# Nanobody mutations against a condensation domain-containing protein

The target is a condensation domain-containing protein, or possibly one domain of it: MPTMDVVEHWLVTLTLSGEAWDEDAVRAALHRLLDEHPFLQSCNYTPDTVEVRYWEQAETLQDAAAMALRLWGEHRRSAGLPPWTVVGLEVVDRATMHRRDASQPGRPVVSSVGEVRPLRV

The starting nanobody, numbered sequentially rather than by an antibody scheme, is: EVQLVESGGGLVQPGGSLRLSCAASGFTFSSYYMSWVRQAPGKGLEWIGRIFFSGSADYNPSLQSLVTISRDNSKNTLYLQMNSLRAEDTATYYCARILSGPSGYDYWGQGTTVTVSS

This is the structural model for those sequences.
Amino acid sequence: MPTMDVVEHWLVTLTLSGEAWDEDAVRAALHRLLDEHPFLQSCNYTPDTVEVRYWEQAETLQDAAAMALRLWGEHRRSAGLPPWTVVGLEVVDRATMHRRDASQPGRPVVSSVGEVRPLRV
Amino acid sequence: EVQLVESGGGLVQPGGSLRLSCAASGFTFSSYYMSWVRQAPGKGLEWIGRIFFSGSADYNPSLQSLVTISRDNSKNTLYLQMNSLRAEDTATYYCARILSGPSGYDYWGQGTTVTVSS
């Protein structure tokens, strides 16, 4: 039997941006998105930008990136989100994120439950 | 419309082999991880394995020596090869589309039944 590849865990951060909308409407749409997709870790937003974070499981970084872009393309409309475009994508493996957290003692761990928060300017 | 249709099930003798197919349509097949899952009569679902974009696969350790998952992206088809079949392998076999690791499966086929009996 061939040796099986072990999937890795990747922290995906998608940044989307576009024409400004009413901030309360953005927040409401992001709460709907989190209700529909409880695997999402957080959604940080301004009236024209959102950062969406979640842990993905994939064989490679390239796979995780492709899966993240496909999910956005397929599910953005169902949640009623603005017609914003992806302007940023970060994919980082679990080991590297643990090392980053360990090198910053006293920094709070990012919530593992979906949160909608305004982005800091 | 997403569709997954399993085929190739039937009656097979113990020790025999069988190859199941899952025909996919309504989506970009090559952009999804896919999975095989089975359910024996009166039992819960048992994961068999999943296949990545590359064609590499990850298996339930208890079944790894008996099964091989493959895909042909040009034909939008997922395959399950089963060997050395035993009575306990009698089950309905389903293919499923993986939405994401944390979300699991968003679409399932109706299944194809395999009966291993003398």

The target's site spans a helical face (D63 to H75), a strand and loop carrying acidic E56 and E59, and hydrophobic loop residues such as V7 and F39. All structures and binding outcomes here are computed, and none is measured. Each trial mutates the working design, the best so far.

## R50G/F53W/S54E

In the binder's CDR2, R50 rests against target V7, F53 covers D63 and M67, and S54 hydrogen-bonds to E59. Would you agree that this variant binds better than the start?

No, predicted binding is far worse, with no reliable pose. Placing glutamate beside target E59 may cause repulsion.

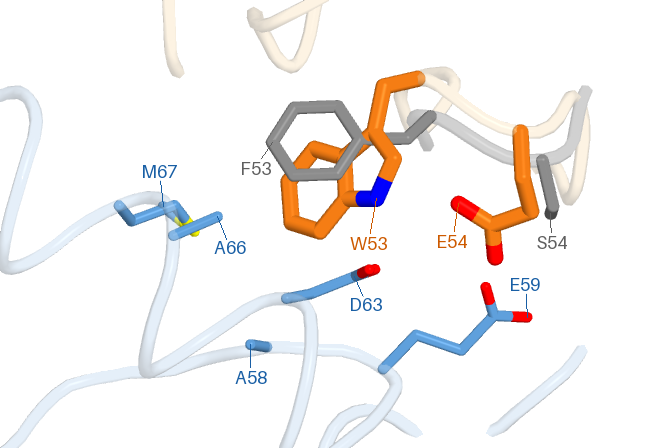
F53W/S54E overlaid on the earlier pose near target E59, D63 and M67, with old side chains gray, new ones orange and target residues blue. Each close-up shows one of several predicted models, with close polar atoms joined by dashes; the discussion ignores those that don't recur across predictions.

## S56H/G101S/S103N

Binder S56 grazes target E59, while in CDR3 the G101 backbone hydrogen-bonds to E56 and S103 meets F39. Do these mutations hurt?

Yes, predicted binding suffers. The variant's placement is too uncertain for contacts to explain why.

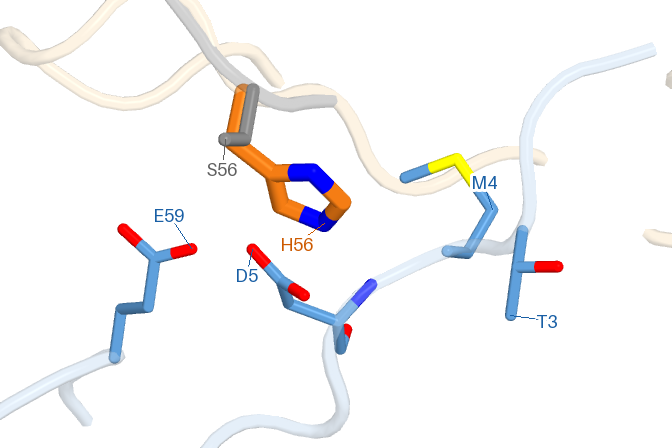
S56H overlaid on the earlier pose near target D5 and E59.

## R50F/S100R/P102Y

Binder R50 touches target V7, S100 brushes F39, E56, M67 and L71, and P102 lies against F39 and E56. How does the variant fare?

It fares far worse in the prediction and finds no clear pose. Losing proline's rigidity could unsettle CDR3.

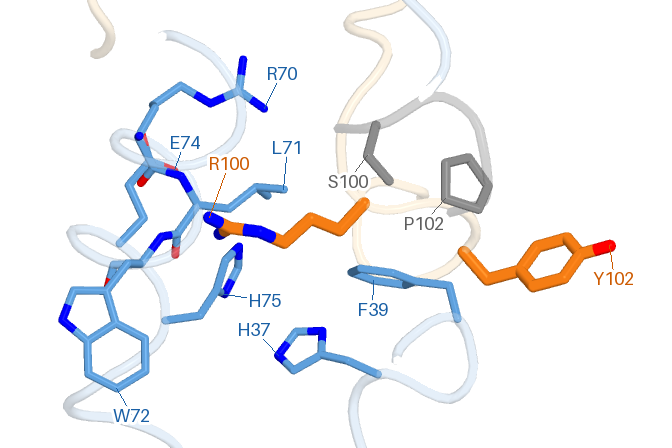
S100R/P102Y overlaid on the earlier pose near target F39, L71 and E74.

## F53T/S103G/G104A

Binder F53 covers target D63 and M67, S103 touches F39, and G104 has no lasting contact. How does this variant compare with the working design?

It is predicted to bind better and becomes the working design. The pose shifts: T53 only skims target E59 and D63, G103 lets go, and A104 and S100 take over F39 from positions 102 and 103. Binder R50 leaves V7 to hydrogen-bond with Q57, S100 bonds to E56, and L99 loses its backbone bond to R70. The new polar contacts may outweigh the losses, but no single mutation can be credited.

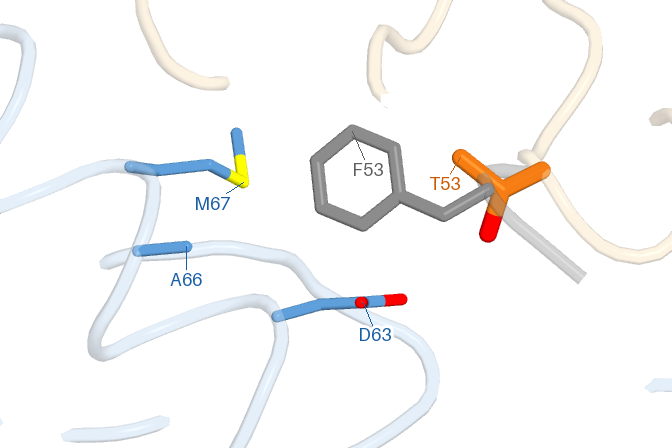
F53T beside target D63, A66 and M67.

## Y32Q/Y33K/R97N

Binder Y32 leans on target R70, and R97 forms a salt bridge with E74. In CDR1, Y33 covers target A58, D63 and M67 and hydrogen-bonds to D63 and the E59 backbone. Is this variant a better binder?

No, it is predicted to be much worse, without a settled pose. Removing both rings and the salt bridge probably strips away too much support.

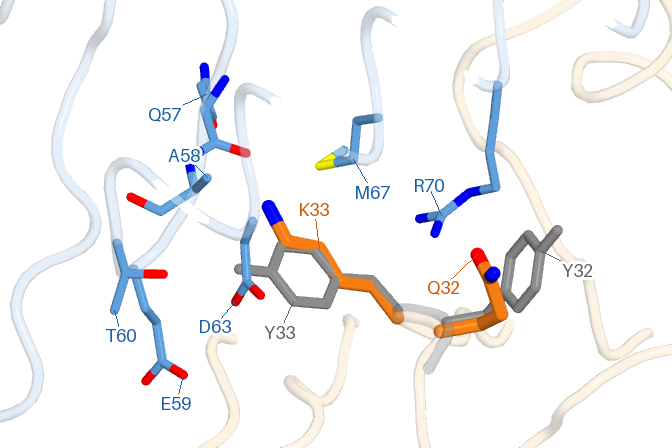
Y32Q/Y33K overlaid on the earlier pose near target D63, M67 and R70.

## S31D/Y33H/S56G

Binder S31 and S56 lightly touch target R70 and E59 respectively, while Y33 links E59 to the helix. Does binding suffer?

Yes, severely, according to the prediction, and no dependable pose emerges. Histidine may be too short to reproduce tyrosine's hydrogen bonds.

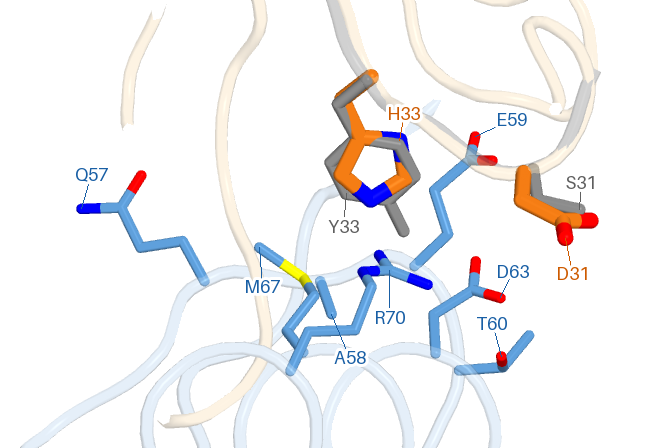
S31D/Y33H overlaid on the earlier pose near target E59, D63 and R70.

## Y32Q/T53H/S100N

Binder Y32 rests on target R70, T53 skims E59 and D63, and S100 touches F39 while bonding to E56. How does this combination do?

Its computed binding is far poorer and its placement uncertain. Losing the ring against R70 or serine's hydrogen-bond geometry could contribute.

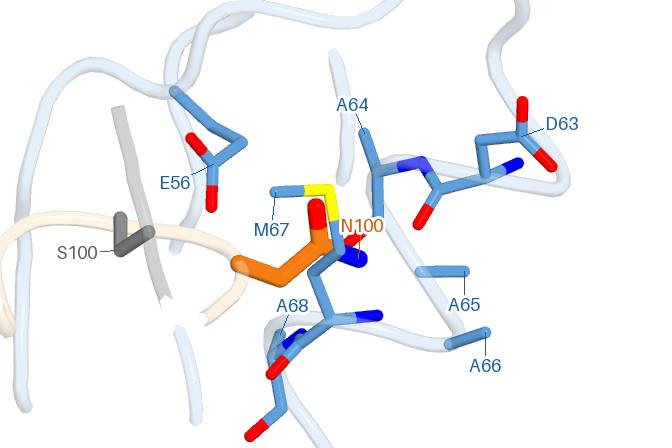
S100N overlaid on the earlier pose near target E56 and M67.

## Y33P/R50S/S100R

Binder Y33 hydrogen-bonds to target E59 and D63, R50 to Q57, and S100 to E56. Where does this variant rank?

It is expected to fall far below the working design, and it lacks a credible pose. Proline offers neither an aromatic ring nor a hydroxyl, and serine at 50 is probably too short to reach Q57.

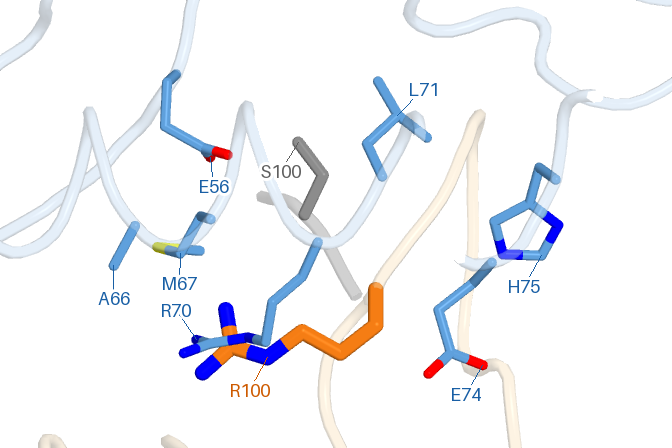
S100R overlaid on the earlier pose near target E56, M67 and R70.

## S31D/R50F/S56D

Binder S31 grazes target R70, R50 bonds to Q57, and S56 brushes E59. Would you call this variant an improvement?

The prediction says no: binding is far weaker, with no trustworthy pose. Removing a positive charge and adding aspartates plausibly suits this acidic site poorly.

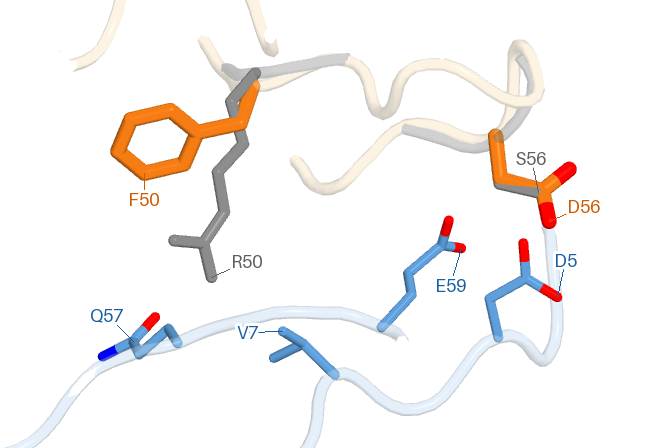
R50F/S56D overlaid on the earlier pose near target D5, Q57 and E59.

## R50Q/L99N/P102E

Binder R50 and P102 both contact target Q57, while L99 nestles against L71 and H75. Do these mutations cost any binding?

Yes, the predicted loss is large and the pose unresolved. Asparagine likely gives up leucine's hydrophobic fit, and glutamate may be repelled by target E56.

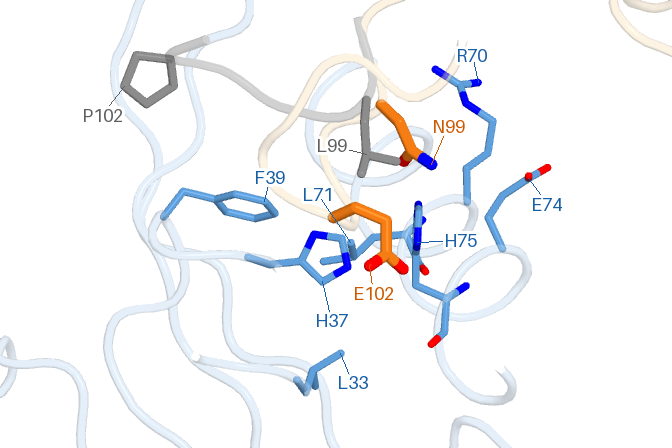
L99N/P102E overlaid on the earlier pose near target F39, L71 and H75.

## T53F/P102S/A104G

Binder T53 skims target E59 and D63, P102 lies against Q57, and A104 meets F39. How does the variant fare?

It fares worse in the prediction. F53 again covers target D63 and M67, S102 touches F39 and bonds to the W55 backbone, and G104 loses contact. Binder R50 trades its Q57 bond for contact with V7, D58 reaches V6, L99 regains its backbone bond to R70, and D106 escapes the like charge of E74. With so many apparent gains, the contacts do not readily explain the decline.

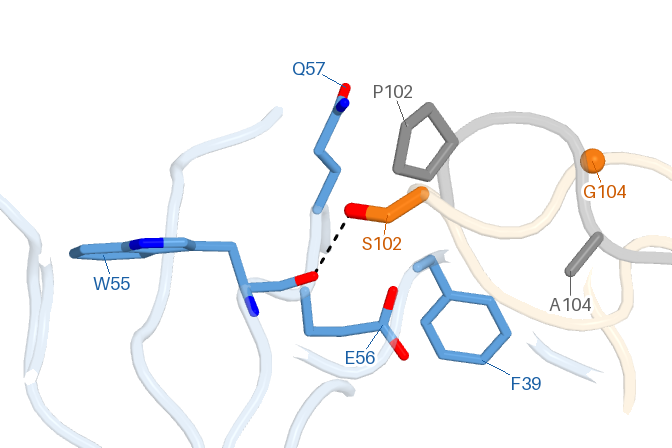
P102S/A104G beside target F39, W55 and Q57.

## A57Y/S100K/G101N

Binder A57 has no stable contact, S100 touches target F39, and both S100 and the G101 backbone bond to E56. How does this variant measure up?

It is predicted to underperform by a wide margin, with no convincing pose. Lysine could complement E56 in charge, but may not fit where serine sits.

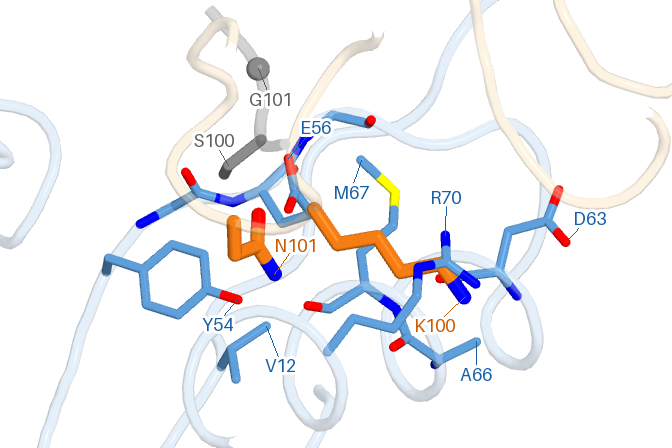
S100K/G101N overlaid on the earlier pose near target E56, Q57 and M67.

## S54T/S100R/G101R

Binder S54 hydrogen-bonds to target E59, while S100 and G101 engage E56. Does this variant beat the working design?

No, modelled binding is far worse and no firm pose appears. Adjacent arginines may crowd the loop despite the acidic surface nearby.

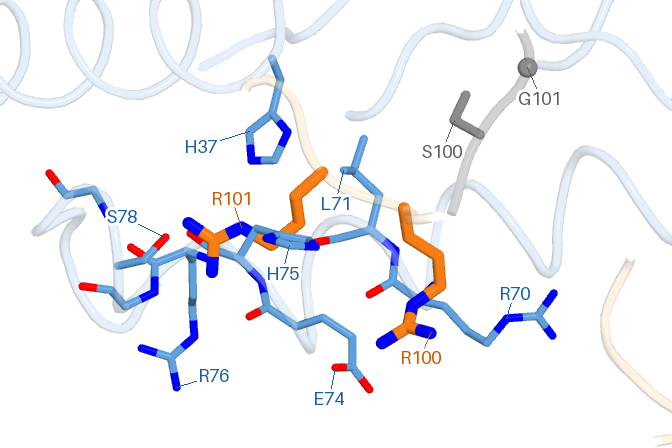
S100R/G101R overlaid on the earlier pose near target R70, E74 and H75.

## Y33V/L99K/S100N

Binder Y33 covers target A58, D63 and M67, L99 meets L71 and H75, and S100 contacts F39 and E56. Is binding harmed?

Yes, predicted binding drops steeply, leaving the placement unclear. Valine cannot supply tyrosine's hydrogen bonds, and lysine probably suits the L71 patch poorly.

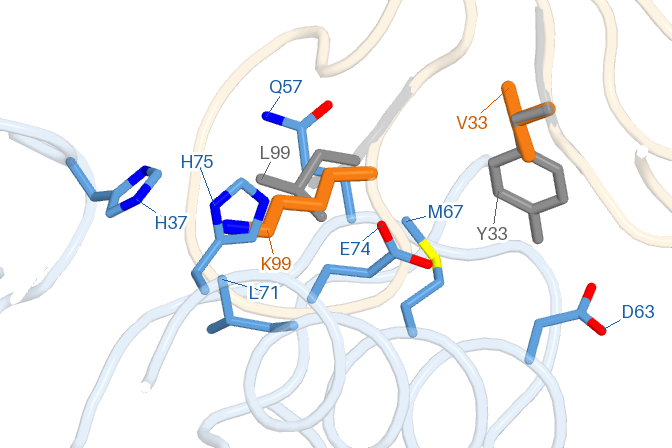
Y33V/L99K overlaid on the earlier pose near target D63, M67 and L71.

## G101H/G103Y/A104G

Binder G101 bonds to target E56 through its backbone, G103 has no steady partner, and A104 touches F39. How does this combination do?

It does better in the prediction and becomes the working design. H101 keeps the backbone bond, adds hydrogen bonds to target E56 and the Q57 backbone, and rests against Q57. Y103 settles among target H37, F39, L71 and H75, while G104 disengages.

Elsewhere, binder T53 bonds to target D63, L99 reaches R70 and P102 regains F39, although the R97 salt bridge and S100's contacts with F39 and E56 are lost. Aromatic packing and added bonds to the strand probably compensate, but their shares cannot be separated.

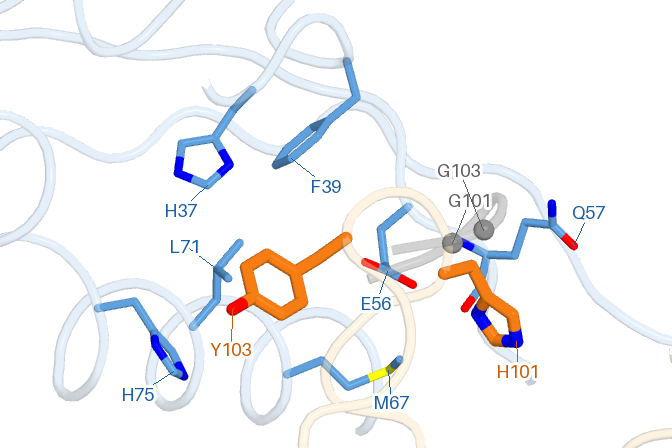
G101H/G103Y among target H37, F39, E56, Q57, L71 and H75.

## Y33M/F52N/P102I

Binder Y33 bonds to target E59 and D63, F52 covers V6, V7 and E59, and P102 meets F39 and Y54. How does this variant compare?

It is expected to bind far worse and has no well-defined pose. Losing both aromatic rings around E59 is a plausible cause.

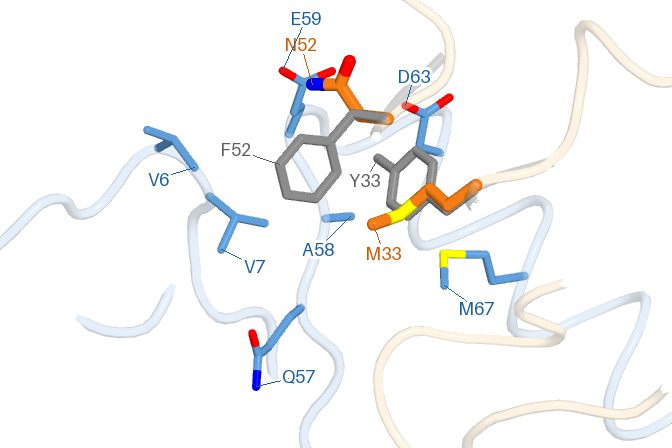
Y33M/F52N overlaid on the earlier pose near target V6, V7, E59 and D63.

## What this target wants

The best design overall carries F53T/G101H/S103Y relative to the start: EVQLVESGGGLVQPGGSLRLSCAASGFTFSSYYMSWVRQAPGKGLEWIGRIFTSGSADYNPSLQSLVTISRDNSKNTLYLQMNSLRAEDTATYYCARILSHPYGYDYWGQGTTVTVSS

It is predicted to bind far better than the start, with moderate confidence in its interface.

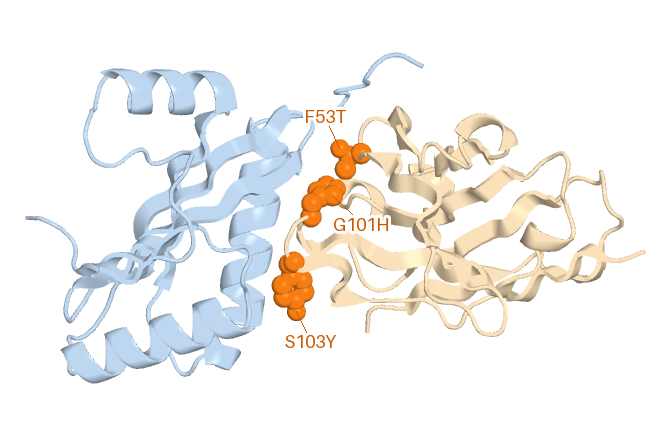
The final complex, with the target pale blue, the binder pale orange and side chains that differ from the start as orange spheres.

The predictions favor tyrosine at binder position 33, bridging target E59 and D63, and aromatic Y32 and F52 against R70 and the V6/V7 patch respectively. In CDR2, they favor hydrogen-bond donors: R50, T53 and S54 facing target Q57, D63 and E59. In CDR3, they favor hydrophobic L99 on the helix, a polar ring at 101 along the strand, proline at 102, and an aromatic at 103 between target F39 and L71.

They disfavor combinations that replace binder Y33, R50, L99 or P102, enlarge S100, or add acidic side chains near this already acidic site. Because every trial combines mutations, these preferences for individual positions remain inferences.